# Fitting a nanobody to a stress-response barrel protein

The target is a stress-response A/B barrel domain-containing protein from Porphyromonas, and the sequence here may be one domain of it.

Target sequence: MIKHIVMFKLAGFDSAEAKTKHLHRIKDALEALVQVIEPLRSMSVCLNMNPSEEYDFMLEADLNSLADVKAYAEHPAHTTVVRELIAPYKAGRACIDFEI

Starting nanobody: EVQLVESGGGVVQPGRSLRLSCAASGFTFSLYRMHWVRQAPGKGLEWIGNIGGHGRTDYNPSLKSLVTISRDDSTNTLYLQMNSLRAEDTAIYYCARADIGASFGYRGLYFASWGKGTLVTVSS

The predicted pose of the binder on its target:
């Protein structure tokens, strides 16, 4: 089984309040993908609480294989979340995939 | 275009079993978790459960002992097996596919596509 971890930095918001509201929208949308995307076994999104750190949130997902990571990444529902909610504000991304 | 067509409903006696089918087309069935939902006369929607292509199921706890969900990805077909049926199981049964685009504006379960349903009537 593969653990898929991605962290994002987001920028370009009108206020800190607007950013926080949008982060909760992202969390809800990503976690809902478990109900849509078959290869996606689990999804948890954690928001950064430390103002000294630059990354705004982390997602943690379980998939059966690297082939399933690819199928998830290319799934229309995942692409919609990325395009609509993340890409407009994306300022940085880091990813690690490892066996568990 | 996404199409979901339920079948197998009808009138059955209490205590009997029934298997419903859902034929899916217009999308890559194996990439989606599939759901069953029902609506009894005059009541709201009740989620029954879902299944992924690896056979992992999640069930409504109140219905778990009565139902089994299965799927055949080679024929794009979803199944609902119901056992020991009771009058309170009388409902229209729907298969459904959740979609993320709909979940941005929807309440509750995020079902963007579902069929017209199949009626199950349990009566003496």
């Amino acid at each position: 089984m593969i653990k898929h971890i991605v962290m994002f930095k987001l920028a370009g918001f009108d206020s800190a309040e607007a950013k926080t509201k949008h982060l909760h929208r992202i969390k809800d949308a990503l976690e809902a993908l478990v109900q849509v995307i078959e290869p996606l076994r689990s999804m948890s999104v954690c928001l950064n609480m430390n103002p000294s750190e630059e990354y705004d949130f982390m997602l943690e997902a379980d998939l059966n294989s690297l082939a399933d990571v690819k199928a998830y990444a290319e799934h229309p529902a995942h692409t919609t979340v990325v395009r609509e909610l993340i890409a407009p504000y994306k300022a940085g991304r880091a990813c690690i995939d490892f066996e568990i | 275009e996404v199409q979901l067509v339920e079948s197998g409903g009808g009138v059955v006696q209490p205590g009997r079993s029934l298997r419903l089918s859902c034929a899916a087309s217009g999308f890559t069935f194996s990439l989606y978790r599939m759901h069953w939902v029902r609506q009894a006369p005059g009541k709201g929607l009740e989620w029954i459960g879902n299944i992924g292509g690896h056979g992992r199921t999640d069930y409504n706890p109140s219905l778990k002992s009565l139902v089994t969900i299965s799927r055949d990805d080679s024929t794009n077909t979803l199944y609902l097996q119901m056992n020991s049926l009771r009058a309170e199981d009388t409902a229209i049964y729907y298969c459904a596919r959740a979609d993320i685009g709909a979940s941005f504006g929807y309440r509750g379960l995020y079902f963007a596509s579902w069929g017209k349903g199949t009626l199950v009537t349990v009566s003496s």

The site on the target spans two helical stretches, Arg25 to Val36 and Ala71 to Leu85, the latter interrupted by a loop at His75. It also takes in the Ile37 to Pro39 loop, Arg41 and Asn64. Both chains are numbered sequentially, without an antibody numbering scheme.

Every structure and binding effect described here is computed, with nothing measured. Each design edits the incumbent, the best nanobody so far, and is compared with it.

## CDR1 and the CDR3 contact with the helices

What do Tyr32Arg and His35Tyr do to the starting nanobody? Predicted binding is greatly reduced. In the incumbent, Tyr32 rests against target Val36 and His75, while His35 hydrogen-bonds to the backbone of target Gln35. The model cannot place the variant reliably, but a charged arginine may be a poor substitute for a ring beside valine.

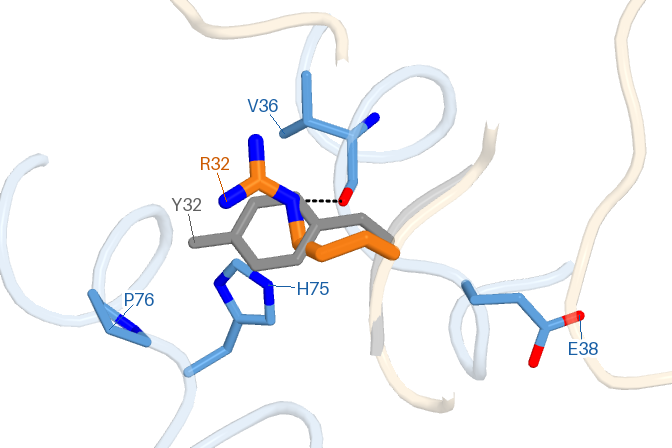
Tyr32Arg, with the old side chain in gray, the new one in orange, and target Val36, Glu38, His75 and Pro76 in blue. Dashes in these pictures mark polar contacts in a single prediction; a bond that most other predictions lack is treated as absent in the text.

How does the pair Phe104Met and Tyr110Met fare? Predicted binding is essentially unchanged, so the incumbent stays. Phe104 lies against target Ala29, Val81 and Leu85, whereas Met104 finds no lasting partner. Position 110 has none before or after, and binder Leu31 loses contact with target Pro39. The contacts do not explain why these losses cost so little.

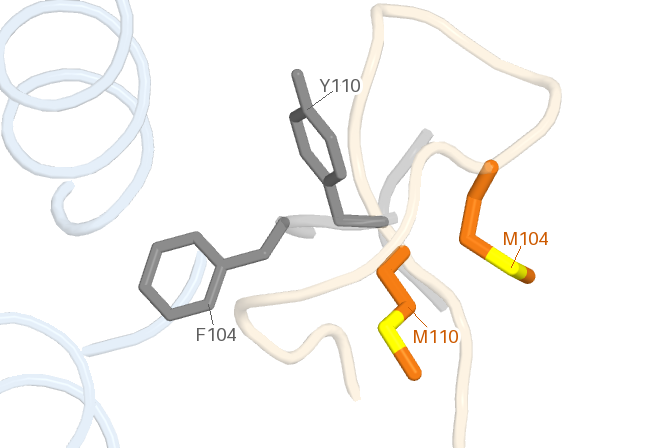
Phe104Met and Tyr110Met, with the old binder overlaid on the new pose and no target residue near enough to draw.

What about Tyr32Arg with His35Asn and Tyr110Met? This design is far less likely to bind, by the model, and has no dependable pose. It again removes the ring beside target Val36 and the histidine bonded to target Gln35. Tyr32Arg is a shared suspect, though both designs containing it also change binder position 35.

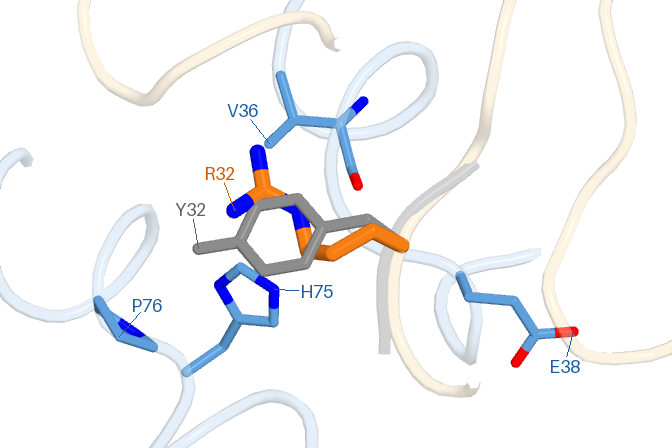
Tyr32Arg, overlaid on the incumbent's pose near target Val36, Glu38, His75 and Pro76.

Do Leu31Arg, Tyr32Lys and Phe104Trp suit the site? The combination is computed to be highly unfavorable. Two positive side chains replace those touching target Val36, Pro39 and His75, and a larger ring replaces the one on the helices. With no reliable pose, either charge or bulk could be responsible.

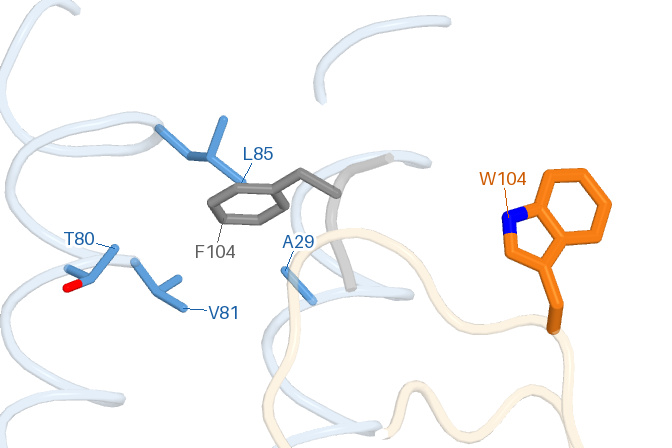
Phe104Trp, overlaid on the incumbent's pose near target Ala29, Thr80, Val81 and Leu85.

## Around target Gln35 to Pro39

What follows from Ser30Asn and Arg33Tyr? Predicted binding is reduced. Ser30 only grazes target Glu38, but Arg33 lies along target Gln35 and shares a backbone hydrogen bond with target Val36. The variant's placement is uncertain, so a poor fit for the tyrosine ring is only a guess.

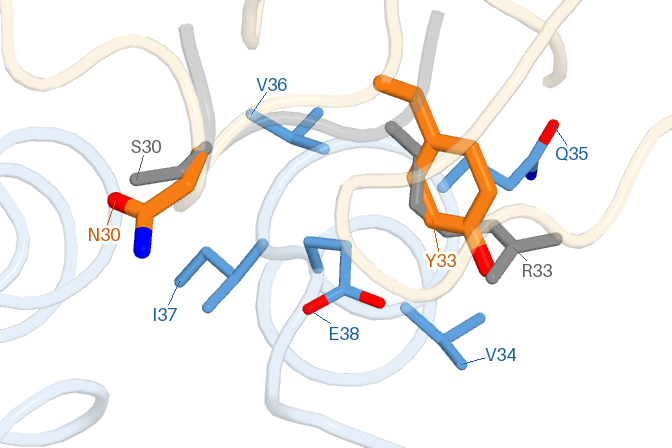
Arg33Tyr and Ser30Asn beside target Val34 through Glu38.

And from Arg33Ile with Ala98Leu? Predicted binding is improved, and this design becomes the incumbent. Ile33 keeps the backbone bond and now touches target Gln35, Val36 and Glu38. Leu98 settles against target Gln35, which alanine hardly reaches, and binder Ala102 and Leu109 meet target Glu84 and Ala32, respectively.

Binder His35 and Asn50 lose their hydrogen bonds to target Gln35. Closer nonpolar packing plausibly outweighs that loss, though neither edit can be credited alone.

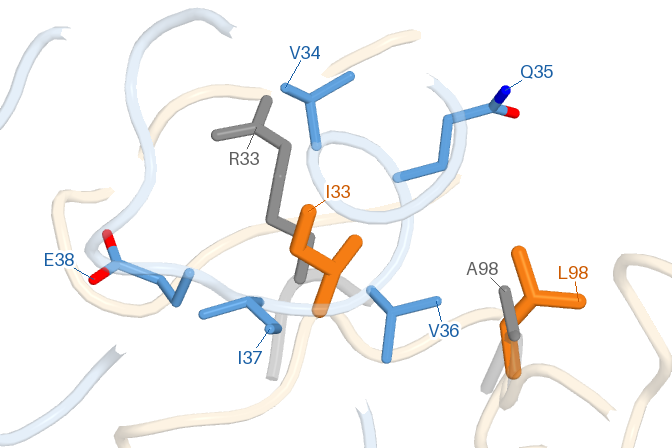
Arg33Ile and Ala98Leu beside target Val34 through Glu38.

How does this incumbent take Leu31Tyr and His35Gln? The predicted effect is strongly negative, and no trustworthy pose emerges. Leu31 touches target Pro39 and uses its backbone to bond with target Glu38 and His75. Binder His35 now barely reaches the target, so the cause may be crowding at position 31 or altered support within the nanobody.

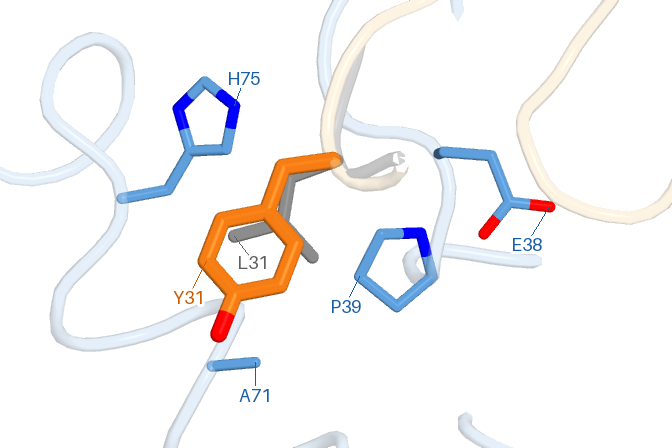
Leu31Tyr, overlaid on the incumbent's pose near target Glu38, Pro39, Ala71 and His75.

What if the edits are Leu31His and Arg107Gln? The design is more likely to bind, by the model, and both edits carry forward. His31 preserves the backbone bonds while its packing shifts from target Pro39 to Ala71. Position 107 has no stable contact in either form. The gain could reflect the histidine's fit, the removal of a positive charge, or both.

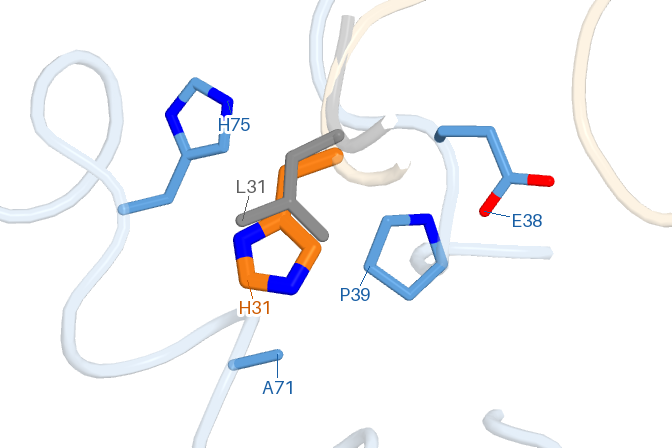
Leu31His among target Glu38, Pro39, Ala71 and His75.

Do Ser30Lys and Asp99Trp make a difference? They are computed to be unfavorable. Lys30 only brushes target Glu38, and Trp99 only brushes target Val36, much like the residues they replace. Elsewhere, binder Tyr106 gains contact with target Asp28 while binder His54 leaves target Arg41, suggesting an indirect effect on the loops.

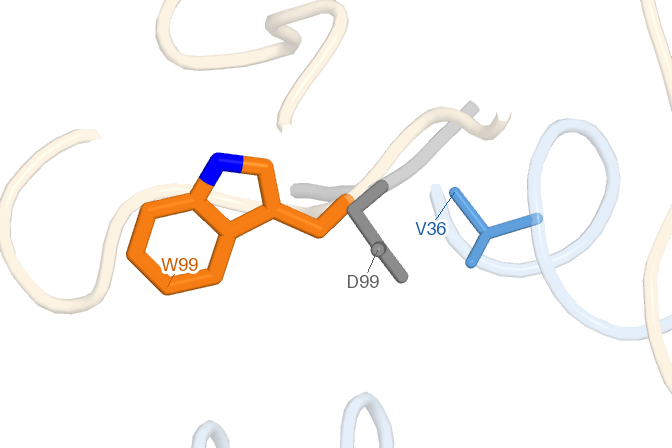
Asp99Trp beside target Val36.

What happens with His31Gly, Ile33Arg and Gly105Leu? Predicted binding drops sharply. Gly31 retains the backbone bonds but loses target Ala71, Arg33 gives up packing against target Glu38, and Leu105 makes no lasting contact. Binder Leu98 and His54 also lose their packing against target Gln35 and Arg41, respectively. The hydrogen bonds from binder His35 and Asn50 return, but apparently cannot compensate.

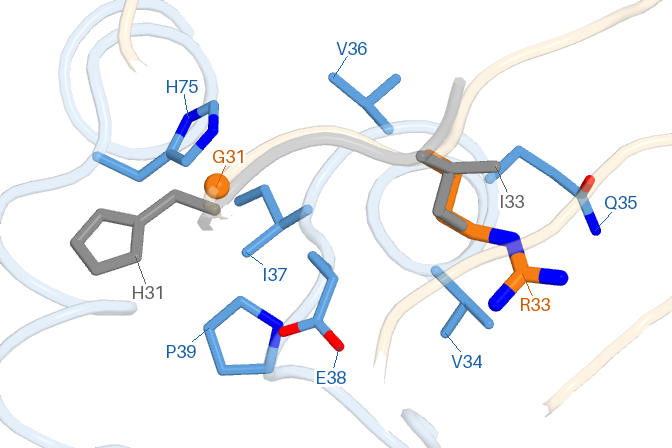
His31Gly and Ile33Arg with target Val34 through Pro39 and His75.

## CDR3 and the patch between the helices

How do Leu98Asn and Phe104Trp compare with the incumbent? The predicted effect is large and negative, with no reliable pose. The incumbent's Leu98 presses on target Gln35, and its Phe104 covers target Ala29, Thr80, Val81, Glu84 and Leu85. Asparagine may be too polar for the first role, or tryptophan too large for the second.

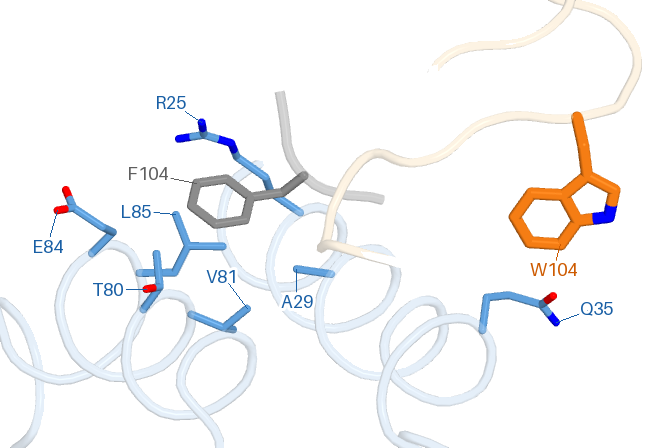
Phe104Trp, overlaid on the incumbent's pose near target Ala29, Thr80, Val81, Glu84 and Leu85.

What comes of Arg56Lys, Phe104Gln and Gln107Phe? The combination is computed to be favorable and becomes the incumbent. Gln104 makes no steady contact, while Phe107 takes over the same largely nonpolar patch: target Ala29, Thr80, Val81, Glu84 and Leu85. Arg56 sits close to the like charge of target Arg41, an encounter Lys56 avoids, and binder His31 loses target Ala71.

The ring may sit more comfortably when presented from position 107, or repulsion may ease. These edits arrive together, so their effects cannot be separated.

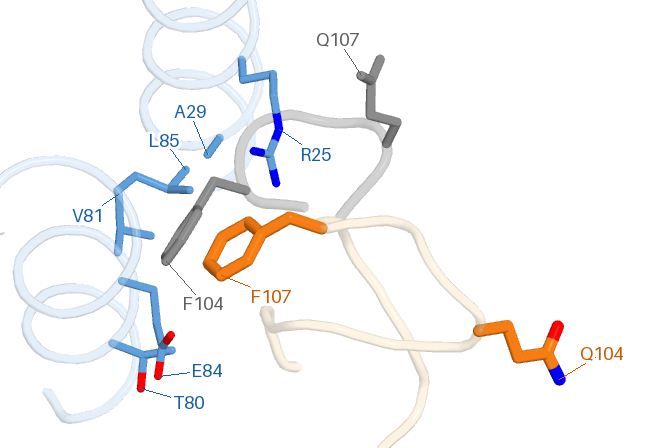
Gln107Phe and Phe104Gln near target Ala29, Thr80, Val81, Glu84 and Leu85, with the old binder overlaid on the new pose.

Where do Ile33Arg and Phe107Gly lead? Predicted binding is much reduced. Glycine has no side chain to cover the patch and merely skims target Arg25 and Ala29. Ile33 spans target Gln35 through Glu38, whereas Arg33 keeps only the Gln35 packing and the backbone bond. Binder Leu98 again loses target Gln35, so both regions probably suffer.

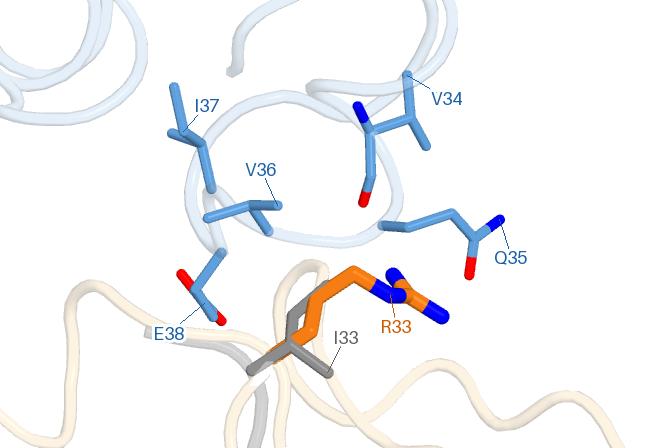
Ile33Arg beside target Val34 through Glu38.

What is the effect of Ile33Phe, Ile100Glu and Phe107Glu? By the model, binding becomes far less likely. Ile100 nestles against target Ala29, Leu33, Ala77 and Val81, adjoining the Phe107 patch. The variant has no dependable pose, but burying carboxylates on this nonpolar surface should be costly, and a ring at binder position 33 may add strain.

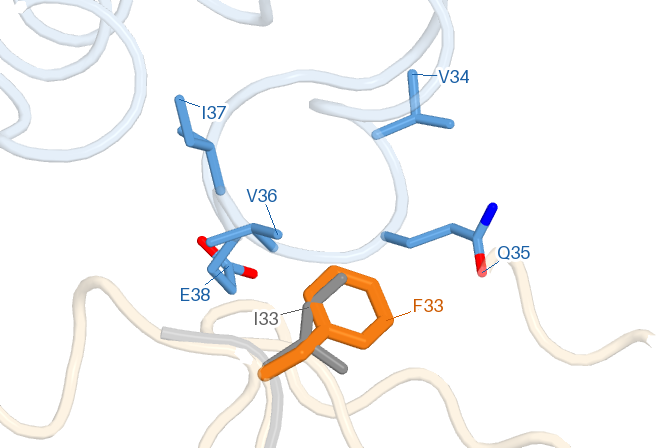
Ile33Phe, overlaid on the incumbent's pose near target Val34 through Glu38.

How about Gly52Glu with Phe107Ser? The predicted effect is strongly negative. Where glycine only grazes target Glu38, Glu52 forms a salt bridge with target Arg41 but also sits near Glu38's like charge. Ser107 scarcely touches the patch, although binder Ala102 reaches target Leu85. The salt bridge seems insufficient to offset the repulsion and the missing ring.

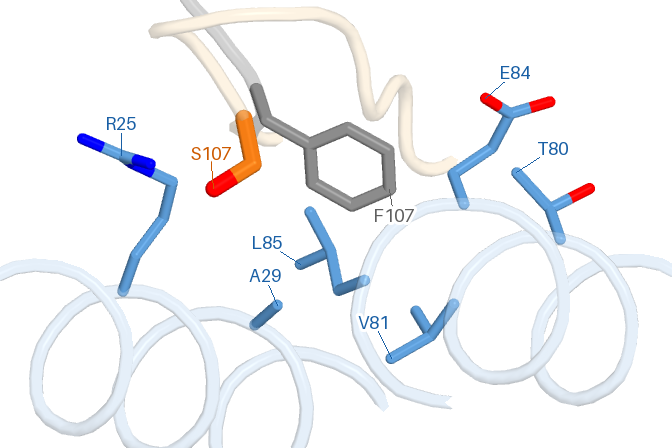
Phe107Ser facing target Arg25, Ala29, Thr80, Val81, Glu84 and Leu85.

## Binder position 32 and its neighbors

How does the site respond to Tyr32Phe, Leu98Gly and Phe107Trp? Predicted binding falls steeply, and the pose is uncertain. The edits remove a hydroxyl from the ring beside target Val36 and His75, delete a side chain touching target Gln35, and enlarge the ring on the helices. Any of them could contribute.

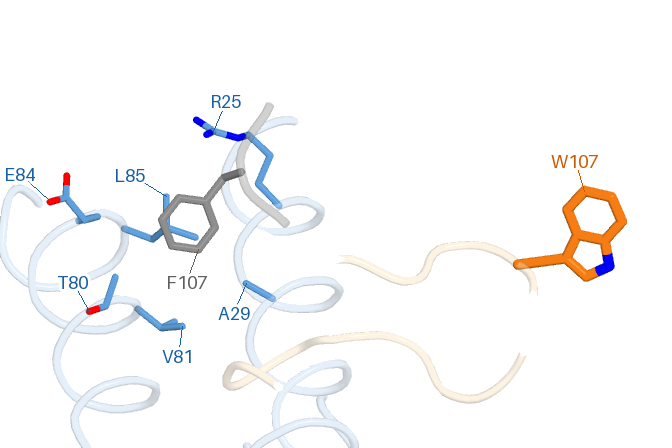
Phe107Trp, overlaid on the incumbent's pose near target Ala29, Thr80, Val81, Glu84 and Leu85.

What do Tyr32Thr and Ile33Trp bring? They are computed to be very unfavorable. Thr32 loses tyrosine's packing against target Val36 and His75. Trp33 still touches target Gln35, Val36 and Glu38 and gains a hydrogen bond to the target's Val34 backbone, but loses the backbone bond to Val36. Binder His31 also loses its bond to target His75, and binder Leu98 leaves target Gln35, suggesting that the loops sit differently.

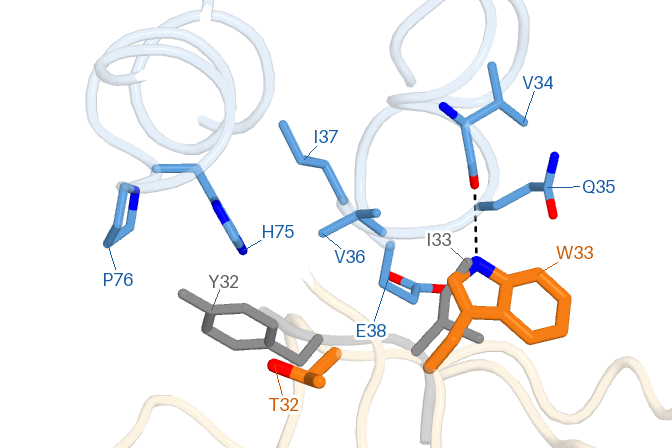
Ile33Trp and Tyr32Thr with target Val34 through Glu38, His75 and Pro76.

## The whole interface

The best design overall comes from the Arg56Lys, Phe104Gln and Gln107Phe step. Relative to the start, it carries Leu31His, Arg33Ile, Arg56Lys, Ala98Leu, Phe104Gln and Arg107Phe. Its predicted binding is greatly improved, with moderate confidence in the modelled interface.

Final nanobody: EVQLVESGGGVVQPGRSLRLSCAASGFTFSHYIMHWVRQAPGKGLEWIGNIGGHGKTDYNPSLKSLVTISRDDSTNTLYLQMNSLRAEDTAIYYCARLDIGASQGYFGLYFASWGKGTLVTVSS

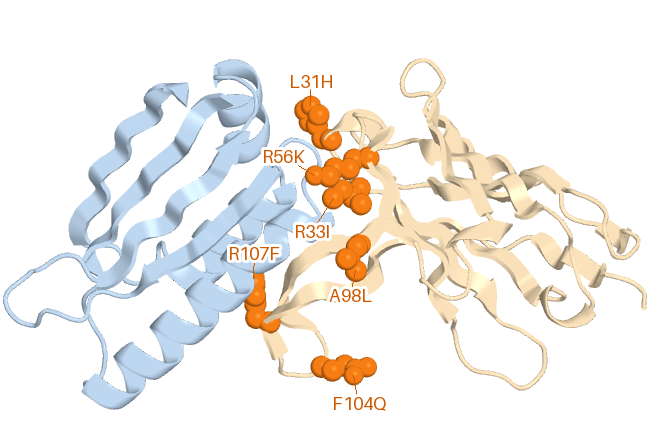
The final complex, with the target in pale blue, the binder in pale orange and side chains that differ from the start as orange spheres.

The predictions favor a CDR1 whose backbone hydrogen-bonds to target Val36, Glu38 and His75. The preferred side chains are histidine at 31, tyrosine at 32 against target Val36 and His75, and a branched, nonpolar isoleucine at 33. In CDR2, the backbones of Gly53 and His54 also hold target Glu38.

In CDR3, they favor aliphatic packing: Leu98 on target Gln35, Leu109 on target Ala32 and Gln35, and Ile100 between the helices. A phenylalanine covers the patch around target Ala29, Val81 and Leu85, from position 107 in the best design.

What to avoid is less certain, because every design combines edits. The predictions weigh against replacing Tyr32, against arginine or aromatic rings at 33, and against glycine or asparagine at 98. They also disfavor glutamate at 100 or 107, small residues at 107, and tryptophan in place of the phenylalanine on the helices.